# Nanobody side chains at the surface of an Hpt domain

A surface that mixes nonpolar and charged side chains poses a chemical problem: a binder must displace water from the first kind without stranding the second. The Hpt domain-containing protein from Ruminococcus sp. presents such a site, formed by helices and a short loop. All structures and binding effects here are computed, and none of the nanobodies has been made or assayed.

Target sequence: MITIEKLRDFGADVDDGLARCLEREDFYIMLVRKTIEDKRISLLEQQLKKGELTGAFDTAHELKGMYSNLALTPLTKPVTEMTELLRSRTDTDYTDLVNELKNKFERLCAL

Starting nanobody: EVQLVESGGGLVQAGGSLRLSCVASGIPLSKTILAWYRQPPGNERDWVATIYRDQTKYADSVKGRFTVSRDNAKNTLYLQMNSLEPEDTATYYCWDLTNMIWGQGTLVTVSS

Structure prediction before any mutation:
């Protein structure tokens, strides 16, 4: 069961997230559950393996927006770095960043 | 399907005012959590304000200068922006938090 305390321990800036959700825990937790169900990390990984850097930028940018709007800082950090590299279409090895994002996402899903 | 369309952006002098509109279709605004966000050039989207029914909350950077309101009969969300500063230059988006759907944005440019 996801709680504000568990989200804080995960590393979310829950005060910022709650402020954006009118101080309502039910809104914030509902939106966090929607991010757990989102499949775009898998899409991003596939796009990067295929070298589809424009699509990967769009996907990473959308994920960054979603995570930052909910103040999910542990996810926002790696996806921000990926987004900036992809903004210039940098063709490099993204494996470490993707693994960091996946590991943090798995921690969120385990709550 | 829910759609959000922003309008009302433009060029305005510092100290001026502008009112943005966000027209929704496919869902009554009275039953949704709505927000305004803005994306300055070269930067990320940043939260501006949230509204649900009679509750509102504003980011500290716009508190006292911006007012969010809605007209349920027109299914329209408004953002009244007063005392505009060059730092308010951004593309402004409305966002349906309930369905996680963005509008396409409207550009506001504040000249010094």

Each trial mutates the parent, meaning the best design so far. Mutated residues always belong to the binder, and numbering runs sequentially along each chain, without an antibody scheme.

## CDR2 and CDR3 around target Leu22, Phe27 and Lys34

Trial 1 changes Tyr52 to Asn in CDR2, where the tyrosine rests against target Leu22 and Phe27. The mutation is expected to reduce affinity sharply. No reliable binding geometry emerges, but a small polar amide is probably a poor substitute for a ring against these nonpolar residues.

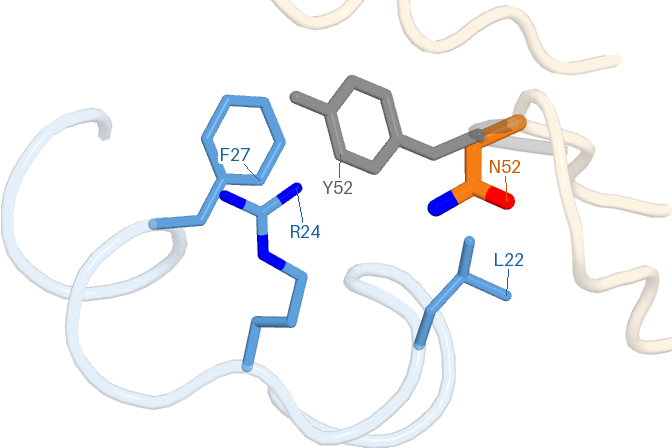
Tyr52 to Asn, with the old side chain gray, the new one orange, and target Leu22, Arg24 and Phe27 blue. These views use one predicted model apiece and draw its polar contacts as dashes; the discussion ignores those that don't recur across predictions.

In CDR3, Thr98 hydrogen-bonds through its backbone to target Lys34. Trial 2 changes Thr98 to Trp, and predicted affinity stays about level. The indole meets target Met30, a gain possibly offset as the Lys34 bond disappears and binder Glu44 loses some contact with target His61 and Lys64.

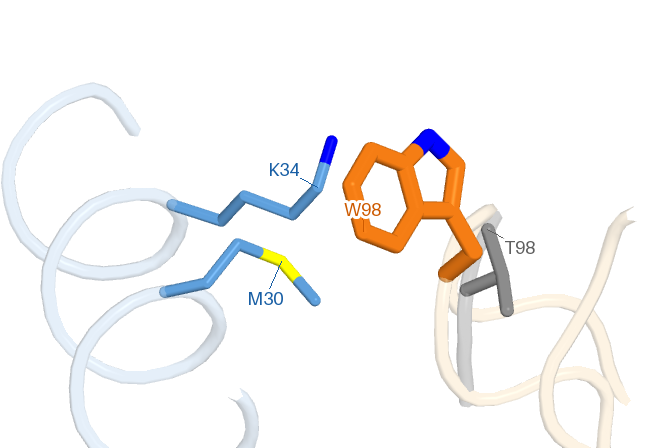
Thr98 to Trp beside target Met30 and Lys34.

Trial 3, Thr56 to Phe, alters a CDR2 residue that only grazes target Leu22. No appreciable change in affinity is expected. The ring is just as peripheral, so it apparently finds little to cover.

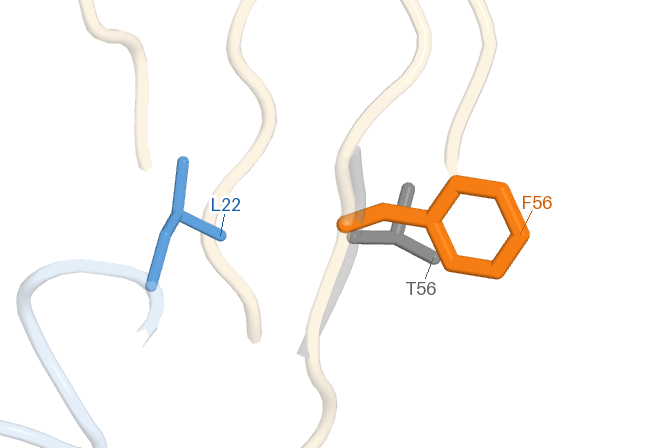
Thr56 to Phe near target Leu22.

Trial 4 combines Ile33 to Leu in CDR1 with Tyr52 to Phe. Both original residues touch target Phe27, and the tyrosine also reaches Leu22. Affinity is expected to remain much the same. Both replacements keep the Phe27 contact, which may matter more than the lost contact with Leu22.

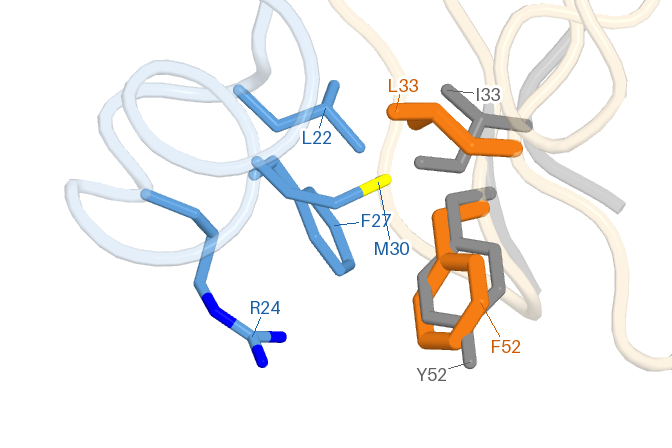
Ile33 to Leu and Tyr52 to Phe with target Leu22, Arg24, Phe27 and Met30.

## CDR3 opposite target Leu31

With the starting design still the parent, trial 5 changes Leu97 to Arg, replacing a side chain that lies against target Leu31. This is expected to reduce affinity greatly. The complex cannot be modelled with confidence, plausibly because a charge is costly to bury beside leucine.

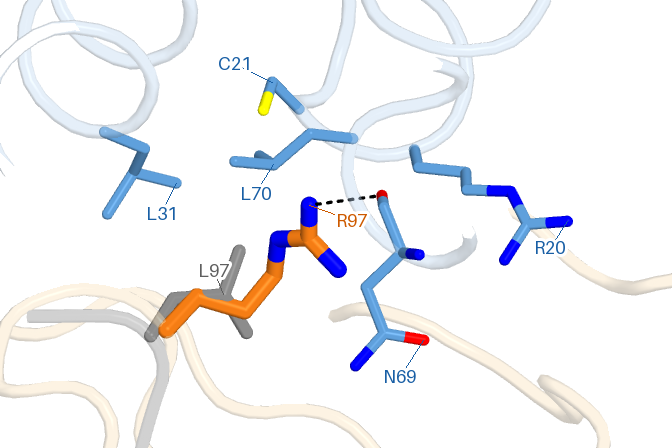
Leu97 to Arg among target Arg20, Leu31, Asn69 and Leu70.

Trial 6 changes Leu97 to Phe at the same Leu31 contact. The mutation is expected to enhance affinity greatly, and this design becomes the parent. The ring keeps target Leu31 and extends to Asn69 and Leu70, likely filling space that leucine leaves open. Binder Tyr37 gains hydrogen bonds to target Arg20 and Asn69, although those from binder Glu44 to His61 and binder Thr98 to Lys34 are lost.

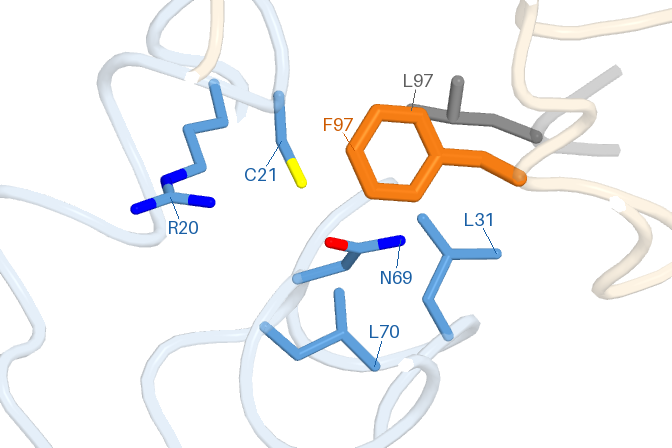
Leu97 to Phe among target Arg20, Leu31, Asn69 and Leu70.

Trial 7 pairs Tyr52 to Phe with Phe97 to Leu. In the parent, Tyr52 touches target Phe27, while Phe97 spans Leu31, Asn69 and Leu70. Together the mutations are expected to reduce affinity substantially. Phe52 meets target Leu22 and Phe27, but Leu97 reaches only Leu31, suggesting that the loss lies in CDR3.

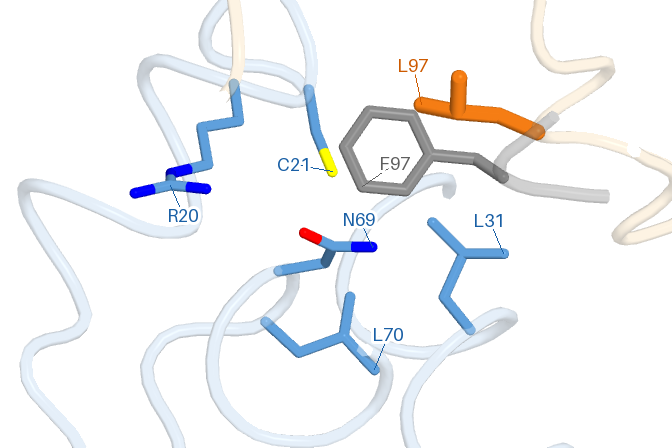
Phe97 to Leu with target Arg20, Leu31, Asn69 and Leu70.

In trial 8, Phe97 to Leu accompanies Ile51 to Glu, at a position in marginal contact with target Leu22. A large reduction in affinity is expected. Glu51 stays marginal, Leu97 again reaches only Leu31, and binder Tyr37 loses its hydrogen bond to target Asn69. The shared reversion is the likeliest cause, though the new charge may contribute.

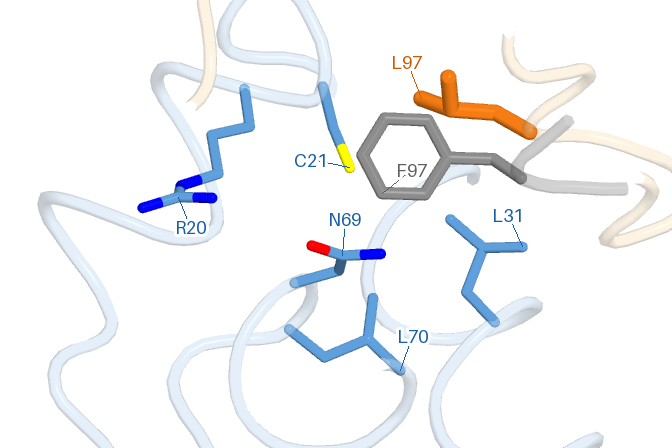
Phe97 to Leu near target Arg20, Cys21, Leu31, Asn69 and Leu70.

## The target surface from Arg20 to Lys34

Trial 9 changes Thr50 to Tyr. The threonine hydrogen-bonds to the backbone of target Arg20 and sits against Arg20 and Leu22. Predicted affinity falls steeply. There is no dependable model of the complex, but tyrosine is probably too long to fit here and preserve that bond.

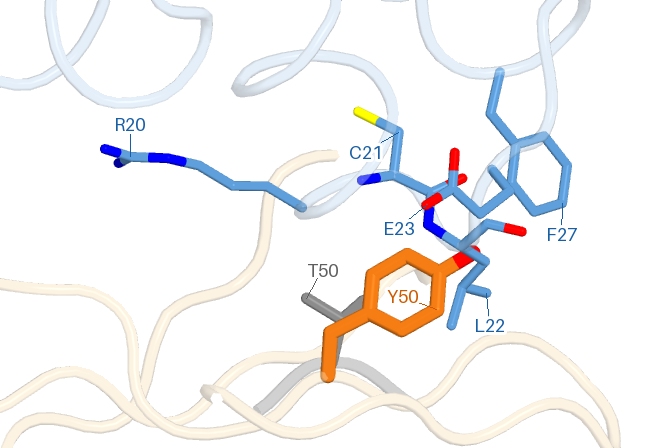
Thr50 to Tyr, laid onto the parent's pose, with target Arg20, Leu22, Glu23 and Phe27.

Binder Thr98 now only brushes target Leu31 and Lys34. Changing Thr98 to Arg in trial 10 is expected to reduce affinity markedly. Arginine makes scant contact with Lys34, and binder Phe97 loses target Asn69. Repulsion between the positive side chains may unsettle CDR3.

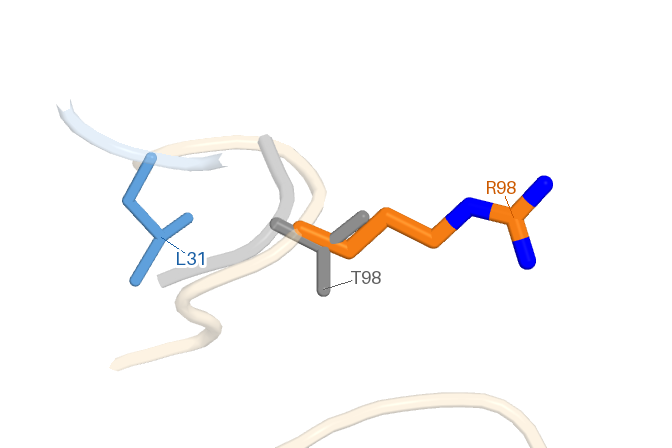
Thr98 to Arg near target Leu31.

Trial 11, Tyr52 to Arg, replaces the ring that meets target Phe27. The expected result is a large reduction in affinity. The binder's placement becomes uncertain, and, as with asparagine, the loss of aromatic packing is a plausible cause.

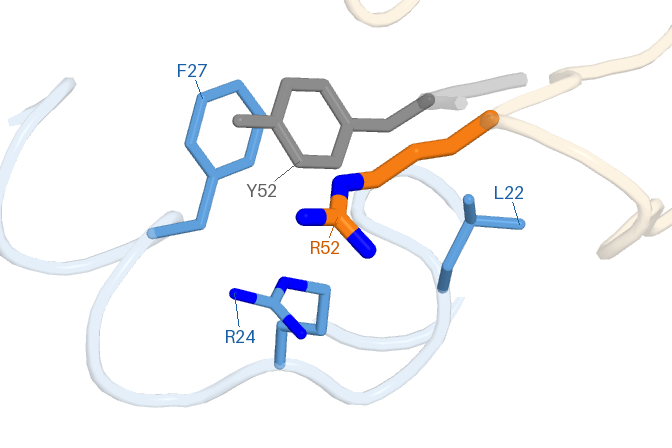
Tyr52 to Arg beside target Leu22, Arg24 and Phe27.

## Contacts with target Phe27 and Leu31

Trial 12 changes Phe97 to Ser opposite target Leu31, Asn69 and Leu70. This is expected to reduce affinity strongly. Serine retains only Leu31, and the hydrogen bond from binder Tyr37 to Asn69 disappears. So small a side chain presumably leaves the space underfilled.

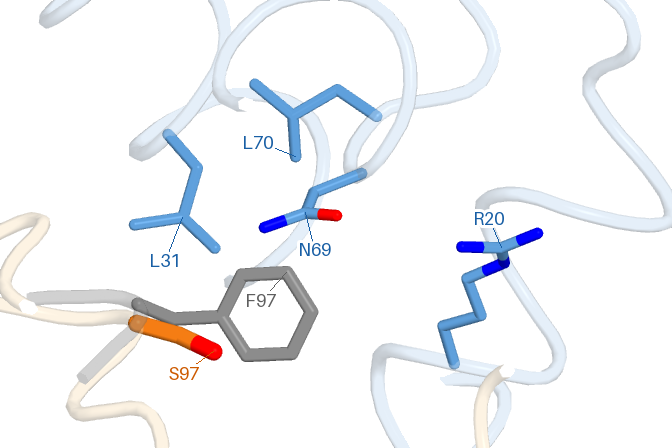
Phe97 to Ser among target Arg20, Leu31, Asn69 and Leu70.

Trial 13 joins Ile51 to Phe, at the fringe of target Leu22, with Tyr52 to Asn, at the Phe27 contact. Affinity is expected to drop considerably. No contacts can be assigned reliably, but trial 1 suggests that Asn52 alone could account for the loss.

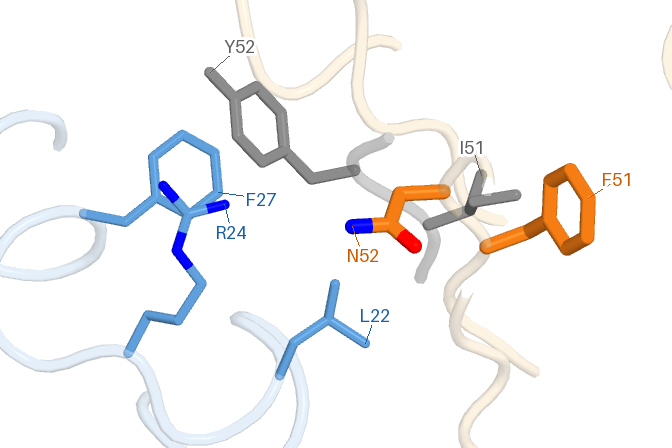
Ile51 to Phe and Tyr52 to Asn with target Leu22, Arg24 and Phe27.

Trial 14 changes only Tyr52 to Phe, against target Phe27. Predicted affinity is essentially unchanged, and the parent keeps tyrosine. The ring contact persists, so the hydroxyl appears dispensable, which also points to Leu97 as the cause in trial 7.

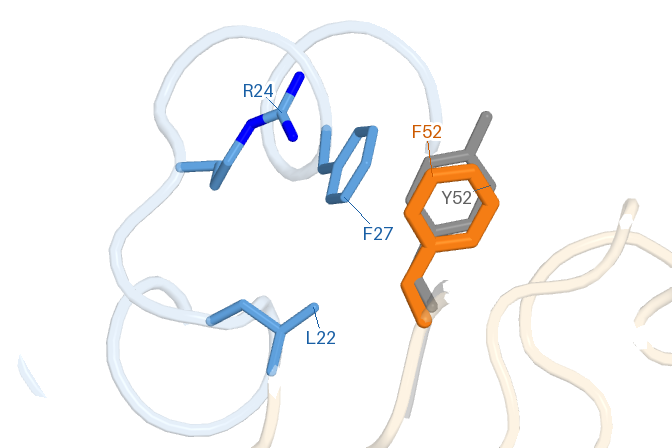
Tyr52 to Phe beside target Leu22, Arg24 and Phe27.

In trial 15, Phe97 to Pro replaces the side chain touching target Leu31, Asn69 and Leu70. The mutation is expected to reduce affinity severely. Proline meets Phe27 and Leu31 but misses Asn69 and Leu70, while binder Tyr52 loses Phe27. Its short reach and constrained backbone may both contribute.

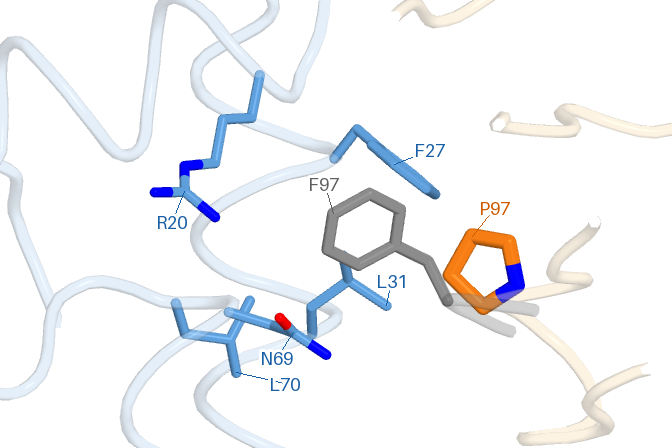
Phe97 to Pro among target Phe27, Leu31, Asn69 and Leu70.

## CDR3 along the helix bearing target Lys34

Trial 16 combines Tyr52 to Phe, at target Phe27, with Thr98 to Phe, where threonine skims Leu31 and Lys34. The pair is expected to enhance affinity, and both mutations pass into the parent. Phe52 keeps Phe27 and Phe98 lies against target Met30 and Lys34, while binder Met100 loses Leu31.

Because Phe52 alone is neutral, Phe98 probably supplies the gain by covering the methionine and the hydrocarbon stem of the lysine. Tryptophan at this position reaches only Met30 and is neutral, though in a different parent.

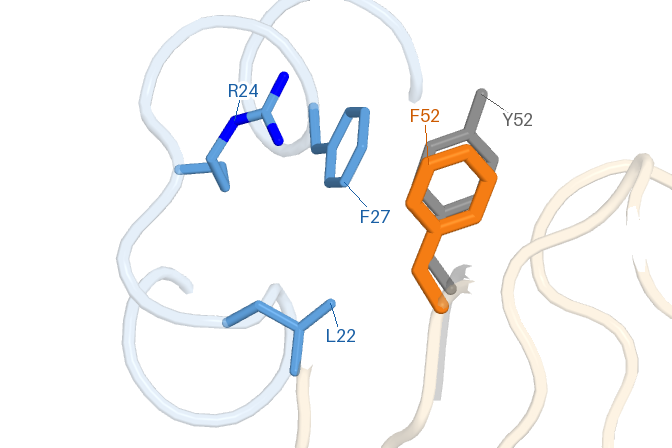
Tyr52 to Phe, one of the paired mutations, with target Leu22, Arg24 and Phe27.

Trial 17 changes Met100 to Phe, where the methionine contacts target Thr35 and Met66. An enhancement in affinity is expected, and the mutation is kept. The ring holds both contacts and adds Lys34, while binder Trp95 gains target Gly65. A broader, stiffer side chain likely fits more closely against these helices.

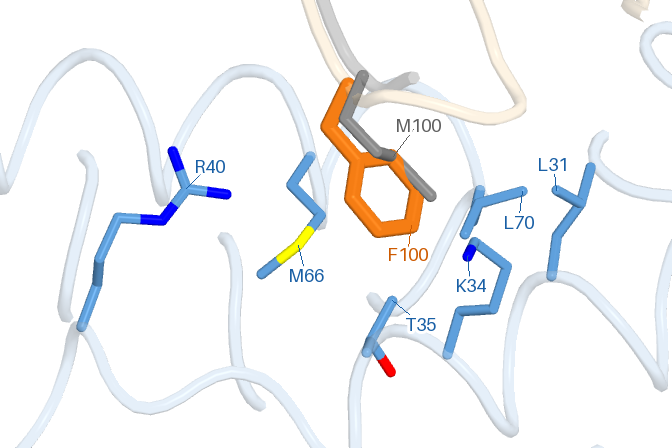
Met100 to Phe among target Leu31, Lys34, Thr35 and Met66.

## The whole interface

The best design overall carries Tyr52 to Phe, Leu97 to Phe, Thr98 to Phe and Met100 to Phe. Together these are expected to enhance affinity greatly over the start, and the interface is modelled with confidence.

Final nanobody: EVQLVESGGGLVQAGGSLRLSCVASGIPLSKTILAWYRQPPGNERDWVATIFRDQTKYADSVKGRFTVSRDNAKNTLYLQMNSLEPEDTATYYCWDFFNFIWGQGTLVTVSS

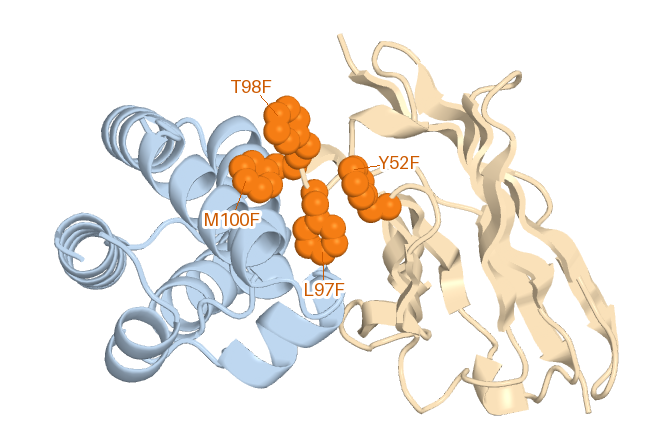
The final complex, with the target pale blue, the binder pale orange and the side chains that differ from the start as orange spheres.

The predictions favor an aromatic CDR3 against this target's helices. Binder position 97 shows the clearest preference, for a phenylalanine spanning target Leu31, Asn69 and Leu70. Phenylalanines at 98 and 100 extend the coverage to Met30, Lys34, Thr35 and Met66. Opposite target Phe27, the predictions favor tyrosine or phenylalanine at 52 and accept isoleucine or leucine at 33.

Polar contacts surround these rings. Binder Thr50 hydrogen-bonds to the backbone of target Arg20, and binder Tyr37 to Arg20 and Asn69. Binder Lys57 and Glu44 form salt bridges with target Glu23 and Lys64, respectively, though no trial probes positions 37, 44 or 57.

The predictions disfavor leucine, serine, proline or arginine at 97, asparagine or arginine at 52, arginine at 98, and the bulk of tyrosine at 50. A ring at peripheral position 56 brings no predicted benefit, so added aromatic bulk is favored only where it has room and target surface to cover.